# A nanobody against a bacterial cupin, swap by swap

The starting design is a 119-residue nanobody, modelled against a bacterial cupin type-2 domain-containing protein.

Target sequence: MRKFIALGVIAAGFSTHSLHAATRVTPLTAHDLQGIPGKEGAMLTVDYGPGDSDPIHKHNASVFVYVLKGSVIMQVKGGVPVTLKEGQTFFEGPDDIHLVGRNASQTEPARFLAFFVKNKTAPFVSPAN

Starting nanobody: QVQLVESGGGLVQAGGSLRLSCAASGITSSIFEIGWYRQAPGKERELVAGIVGFTGGTYYADSVKGRFTISRDNAKNTVYLQMNSLKPEDTAVYYCAATTIYSLVAFYWGQGTQVTVSS

Predicted starting complex, target first:
Amino acid sequence: MRKFIALGVIAAGFSTHSLHAATRVTPLTAHDLQGIPGKEGAMLTVDYGPGDSDPIHKHNASVFVYVLKGSVIMQVKGGVPVTLKEGQTFFEGPDDIHLVGRNASQTEPARFLAFFVKNKTAPFVSPAN
Amino acid sequence: QVQLVESGGGLVQAGGSLRLSCAASGITSSIFEIGWYRQAPGKERELVAGIVGFTGGTYYADSVKGRFTISRDNAKNTVYLQMNSLKPEDTAVYYCAATTIYSLVAFYWGQGTQVTVSS
Repeated sequence: MRKFIALGVIAAGFSTHSLHAATRVTPLTAHDLQGIPGKEGAMLTVDYGPGDSDPIHKHNASVFVYVLKGSVIMQVKGGVPVTLKEGQTFFEGPDDIHLVGRNASQTEPARFLAFFVKNKTAPFVSPAN
Repeated sequence: QVQLVESGGGLVQAGGSLRLSCAASGITSSIFEIGWYRQAPGKERELVAGIVGFTGGTYYADSVKGRFTISRDNAKNTVYLQMNSLKPEDTAVYYCAATTIYSLVAFYWGQGTQVTVSS
């Protein structure tokens, strides 16, 4: 009699990788943008652990990315995936859907700076409905 | 990991008031943004009000400005939505939602609390 694999399905349960999410956002600064009423700028860093990725999302902002350490892969819907190394940049606008945001390495951490330009009255991220 | 539990919904006459509470538990120091969304039958979920953790900035949907006030009590890890001058259009399930510094793009949702405003 063959052994049952039913267990394999159950092990699925838990987004097992989320237990190891080393992703860490560090807010740095935020300021009203004088001369541009209603807008603010905000800077933060994102650390990815090896193999980390973000779910699909949308920002309520223009976002400029600058890679500080390691390498990341980024893609907006309708564009091609781009591998970014230290010193390279990426841009996404307020209407872009961020399809891929992940560490390019399974073994090394990565870090990037994110600079947001957004309406002061908007959240940083909208849920993906 | 953060858990959110809403309370304070109910039935109220137009022009009345309600105060919603969202009690947060778990690693609440990690909350990046927290606020309220609502969903009326047959409509998409929409932002109502929120607070940015690191700036303390508050924001409101245009439809509720001047009537609703969001506030928080850090000692109780609770966010409040004071809803005044309620209208039948405010009838919806109200959800507390948060993001964290461990993922700005992964939302934690409460179970929702029903608000019904009778004309």

Residues are numbered sequentially along each chain, without an antibody numbering scheme. All structures and binding effects here are computed predictions, and none has been measured.

The nanobody's Phe32, Val52 and Phe54 gather around target Phe124, whose backbone hydrogen-bonds to binder Glu33. Binder Tyr59 lies against target Thr121 and Pro123. In CDR3, Ile101 makes a backbone hydrogen bond with target Val25, Val105 reaches the target's Asp54–His57 loop, and Phe107 covers target Val125, Ser126 and Pro127.

## The target's tail and nearby strand

The first candidate, Phe107Lys, leaves predicted affinity about unchanged. The binder's ring spanned target Val125 to Pro127, whereas lysine only grazes Pro127, and framework Tyr37 and Trp109 lose that proline too. The contacts do not explain why this costs so little. The starting design stays.

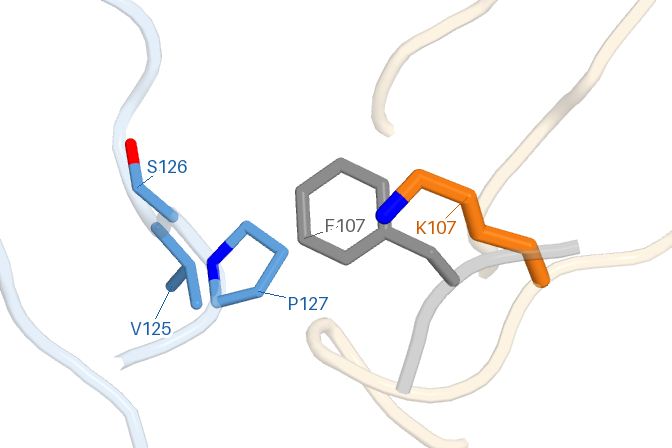
Phe107Lys beside target Val125, Ser126 and Pro127, with the old side chain gray, the new one orange and target residues blue. The close-ups each come from a single predicted structure, whose polar contacts are dashed; the text counts only contacts that most of the models share.

Phe54Trp/Ala106Leu also performs like the starting design in silico and is set aside. The larger ring at binder position 54 gives up target Phe124 but spreads along Pro27 to Ala30, perhaps an even trade. Leu106 finds no lasting partner, where alanine brushed target Pro55.

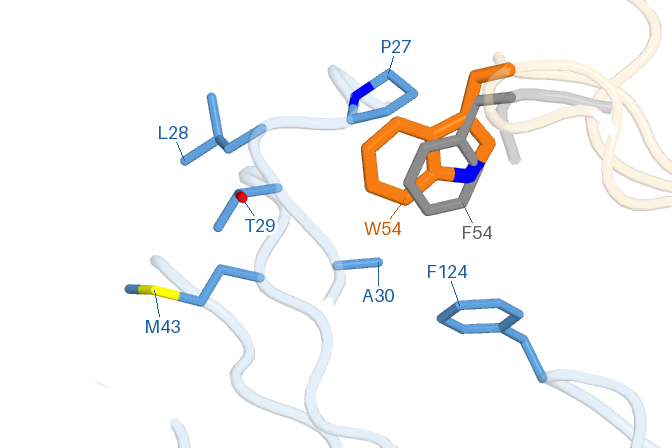
Phe54Trp with target Pro27 to Ala30 and Phe124.

With Tyr102Ser/Phe107His, predicted affinity again holds level, so neither swap is kept. Serine loses the tyrosine's packing against target Arg24. Histidine, still a flat ring, retains target Ser126 and Pro127 but lets go of Val125.

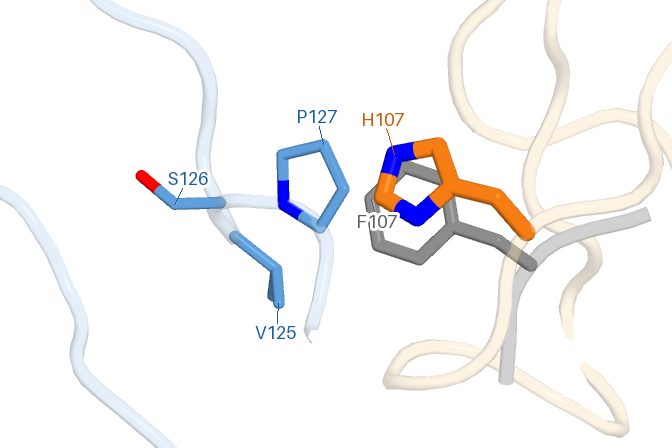
Phe107His next to target Val125, Ser126 and Pro127.

## Backbone bonds and the CDR3 tip

Glu33Gln/Ala106Lys is expected to be a stronger binder and becomes the best design so far. Glutamate hydrogen-bonded to the backbone of target Phe124, and glutamine reaches that of Val125 as well. An amide can both donate and accept hydrogen bonds, which plausibly suits exposed backbone. Lys106 only skims target Pro55, as alanine did, though the pairing prevents crediting either swap alone.

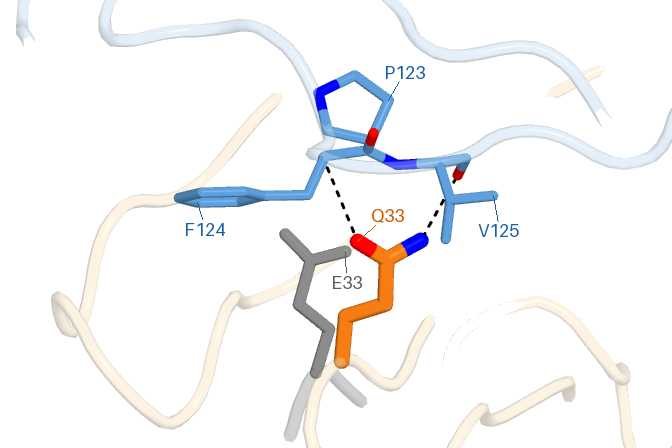
Glu33Gln alongside target Pro123, Phe124 and Val125.

Tyr102Glu/Val105Ala raises predicted affinity further, and both swaps carry forward. Glu102 only lightly touches target Thr23 and Arg24, where tyrosine rested against the arginine. Ala105 keeps target Pro55 and His57 while releasing Asp54 and Val125. Lost contacts hardly explain a gain, but an acid near Arg24 or less crowding at the loop might.

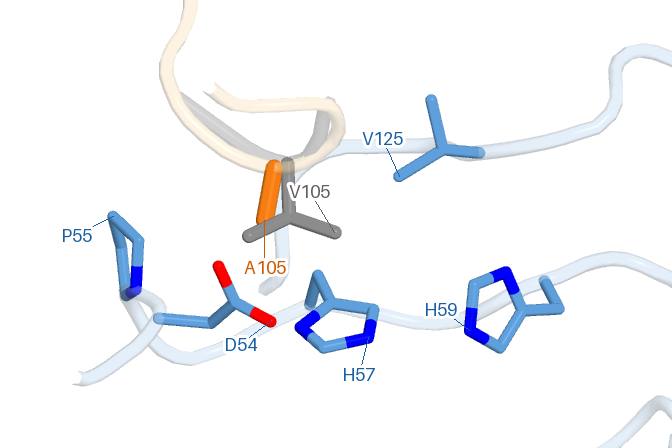
Val105Ala facing target Asp54, Pro55, His57 and Val125.

Val52Ile/Glu102Ser matches the best design so far in silico and is not adopted. Isoleucine meets target Phe124 just as valine did, while serine keeps only a faint touch on Thr23. The acid at binder position 102 seems dispensable at this stage.

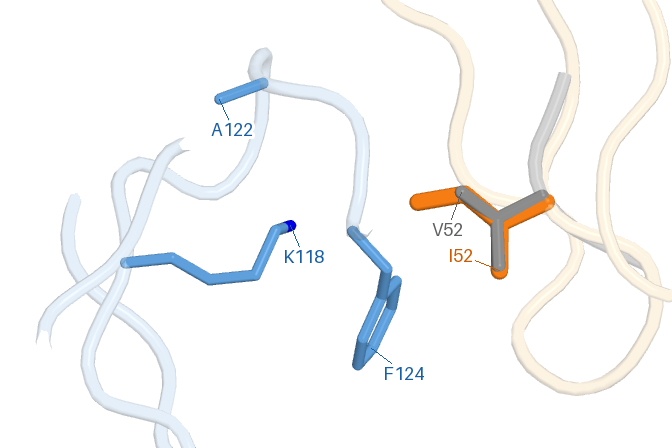
Val52Ile near target Lys118, Ala122 and Phe124.

## CDR2 along the target's Thr121–Phe124 stretch

Tyr59Ile/Phe107Gln is expected to be a much weaker binder and is dropped. Isoleucine holds target Thr121 and Pro123 but loses Ala122, and glutamine retains only Pro127 of the phenylalanine's partners. Binder Phe32 also leaves target Leu44. A new hydrogen bond from binder Ser103 to target Asp54 apparently cannot compensate, and either missing ring could be responsible.

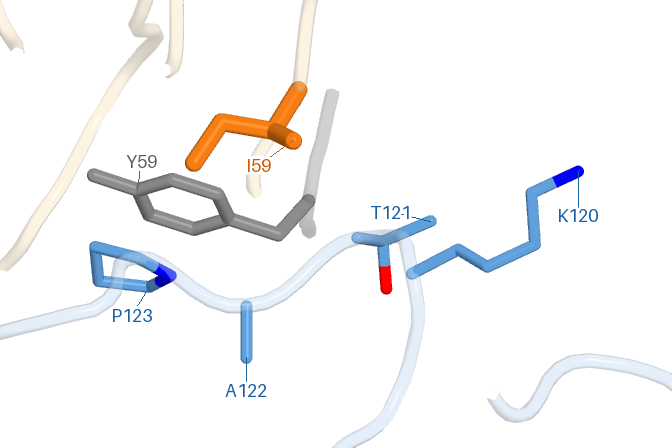
Tyr59Ile against target Lys120 to Pro123.

Predicted affinity also falls sharply for Thr55Asn/Tyr59Glu, which is discarded. Binder Thr55 lay against target Phe124, but asparagine makes no stable contact, and binder Val52 slips from Phe124 to Pro123. Glu59 hydrogen-bonds to target Thr121 yet loses Pro123. Aromatic rings stack well on proline, so polar replacements may serve this stretch poorly.

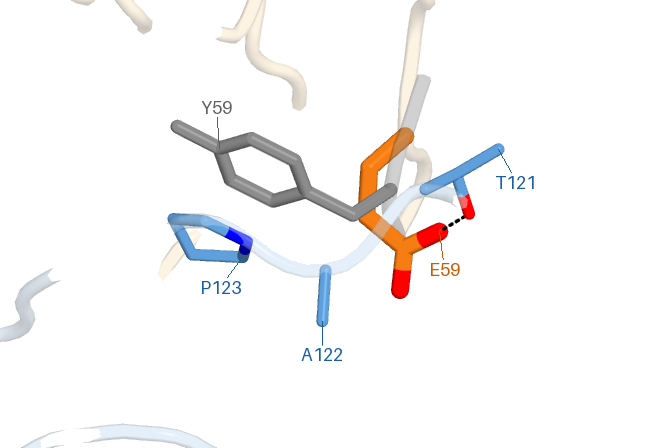
Tyr59Glu with target Thr121, Ala122 and Pro123.

Thr55Tyr/Ala105Asn underperforms badly in silico, leaving the best design so far in place. Tyrosine keeps target Phe124, adds Ala30 and hydrogen-bonds to Glu40, while asparagine adds target Val125 to the alanine's Pro55 and His57. These richer contacts do not account for the drop, although burying an amide without a bonding partner could contribute.

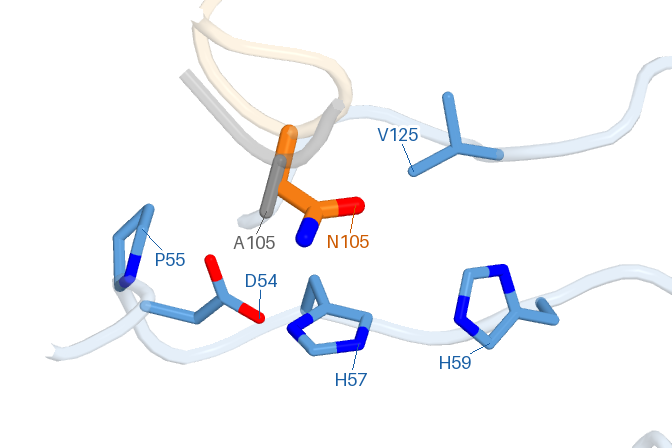
Ala105Asn beside target Asp54, Pro55, His57 and Val125.

## Around the rim

Ser103Ala makes little difference to predicted affinity and is not retained. Serine only brushed target Thr23, Asp54 and Pro55, and alanine has no persistent contact, suggesting that the hydroxyl contributes little.

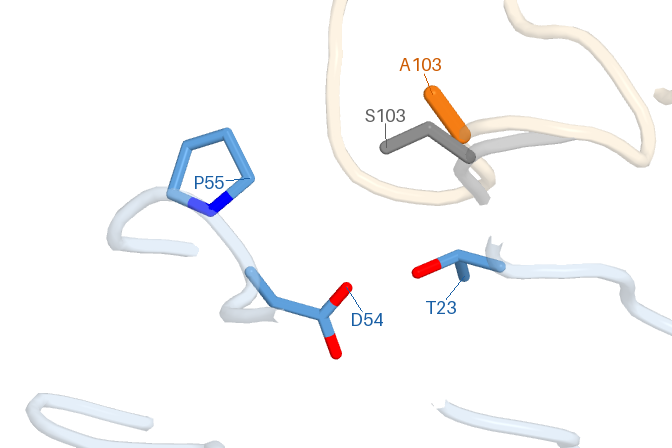
Ser103Ala near target Thr23, Asp54 and Pro55.

Thr58Ser is expected to bind about as well as the best design so far, which stands. Either side chain just grazes target Lys120 and Thr121, so the missing methyl probably had little to do.

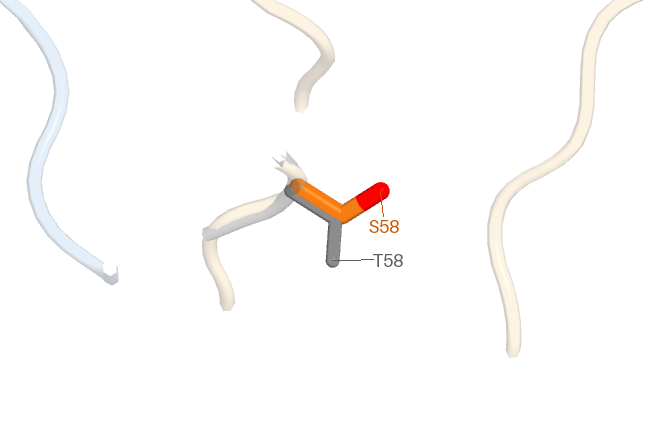
Thr58Ser, with no target residue close enough to be drawn.

Leu104Gly outperforms the best design so far in silico and replaces it. Leucine leaned on target Val125, while glycine only skirts Thr23, Val25 and Asp54. The gains appear among other binder residues: Glu102 forms a salt bridge with target Arg24, the Ala105 backbone hydrogen-bonds to target Asp54, and Phe32 reaches target Val25. Glycine's small size and backbone freedom probably let CDR3 settle into a better fit.

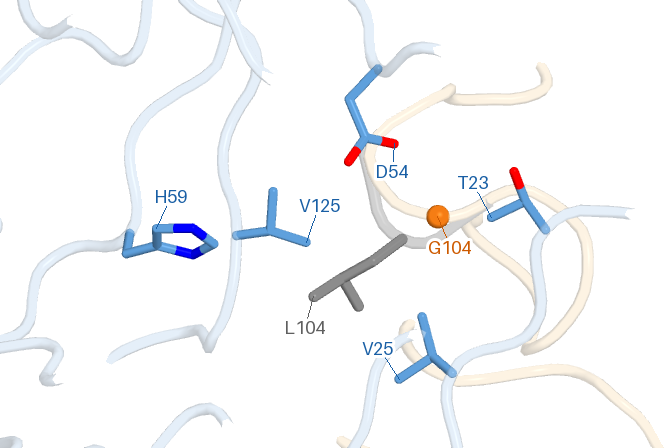
Leu104Gly among target Thr23, Val25, Asp54 and Val125.

## The central patch and its flanks

Phe107Asn lowers predicted affinity steeply, so phenylalanine stays. Its coverage of target Val125 to Pro127 shrinks to a glancing touch on Pro127, and this time no second swap shares the blame. Lysine lost similar contacts harmlessly in the starting design. Perhaps the trimmed CDR3 depends more on the ring, or lysine's longer chain compensates in ways the contacts miss.

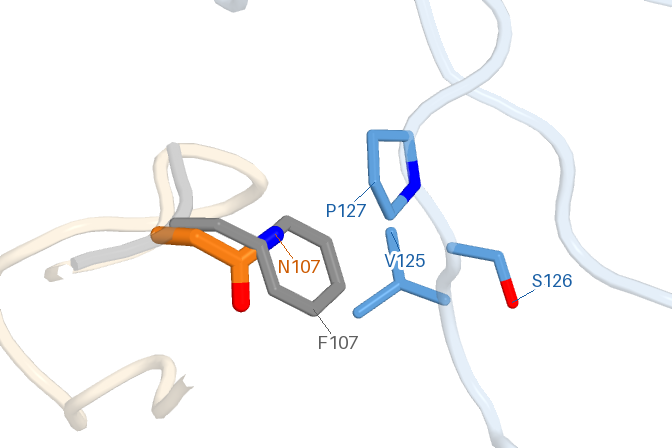
Phe107Asn by target Val125, Ser126 and Pro127.

Gln33Met/Ser103Tyr is expected to be a far weaker binder and is not carried forward. Methionine lies against target Pro123 to Val125 but cannot reproduce glutamine's hydrogen bonds. Tyrosine reaches target Ala22, where serine barely met Thr23 and Asp54. The whole pose shifts, separating binder Phe32 from target Pro27 and breaking the Ala105 bond to target Asp54. Lost anchoring, added bulk or both could be the cause.

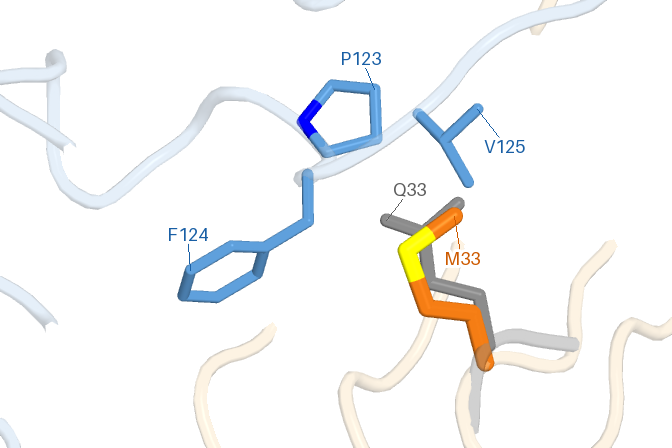
Gln33Met opposite target Pro123, Phe124 and Val125.

For Phe54Ile/Phe107Thr, predicted affinity is much lower, and both phenylalanines remain. Binder Phe54 bridged target Pro27 and Phe124, while Phe107 covered Val125 to Pro127. With both replaced by smaller, branched side chains, the nanobody cannot be placed reliably, so there are no new contacts to interpret.

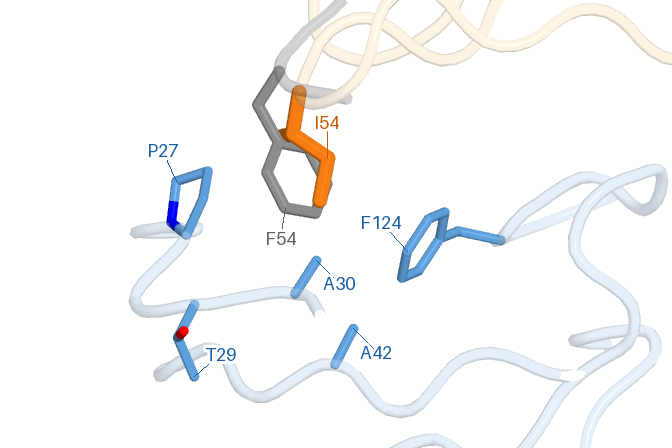
Phe54Ile laid onto the earlier design's pose, near target Pro27, Ala30 and Phe124.

Ile101Leu performs on a par with the best design so far in silico and is left out. Leucine preserves the backbone hydrogen bond to target Val25 and adds packing against Val25 and Pro27. That bond may matter more than the side chain's branching.

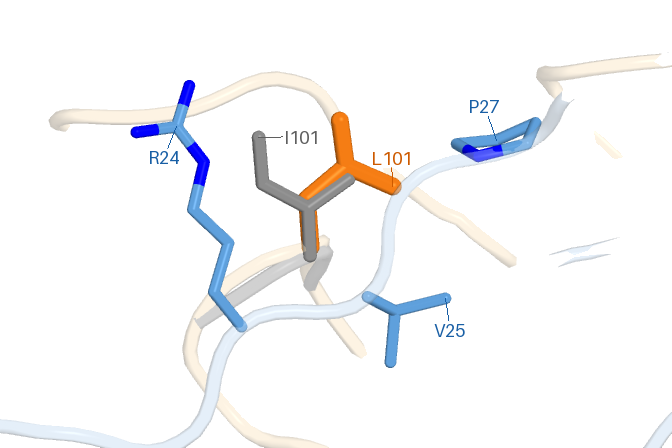
Ile101Leu along target Arg24, Val25 and Pro27.

## The resulting complex

The best design overall carries Glu33Gln/Tyr102Glu/Leu104Gly/Val105Ala/Ala106Lys. Its interface is confidently modelled, and its predicted affinity is far higher than the starting design's.

Final nanobody: QVQLVESGGGLVQAGGSLRLSCAASGITSSIFQIGWYRQAPGKERELVAGIVGFTGGTYYADSVKGRFTISRDNAKNTVYLQMNSLKPEDTAVYYCAATTIESGAKFYWGQGTQVTVSS

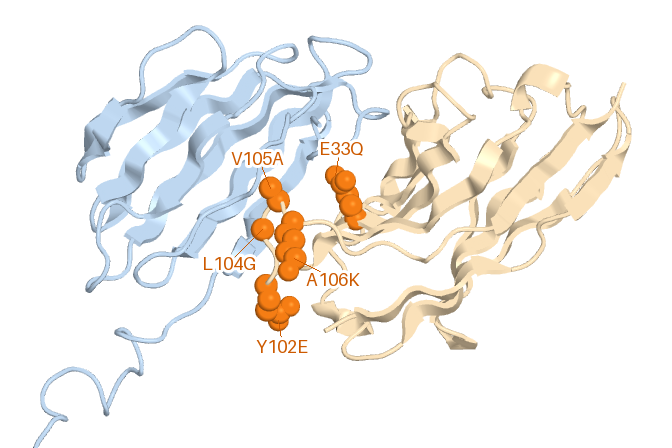
The whole final complex, with the target pale blue, the binder pale orange and side chains that differ from the start as orange spheres.

## What this target wants

The predictions favor a nonpolar, largely aromatic grip on the target's tail. Binder Phe32, Val52 and Phe54 surround target Phe124, Tyr59 covers Thr121 to Pro123, and Phe107 joins Tyr37 and Trp109 at Pro127. Within this patch, the preferred design uses Gln33 to hydrogen-bond to the backbone of target Phe124 and Val125.

In CDR3 they favor a compact tip. Isoleucine or leucine at 101 keeps the backbone bond to target Val25. Glycine at 104 gives the only gain isolated to a single swap, apparently helping Glu102 pair with target Arg24 and Ala105 bond to Asp54. Small changes at binder positions 58 and 103 are tolerated.

The clearest thing to avoid is asparagine at 107 in the trimmed loop. Replacing Tyr59, Thr55 or Gln33, putting isoleucine at 54, and enlarging 103 or 105 also look risky, though each fares poorly only as part of a pair. Extra contacts alone are no guarantee of higher predicted affinity.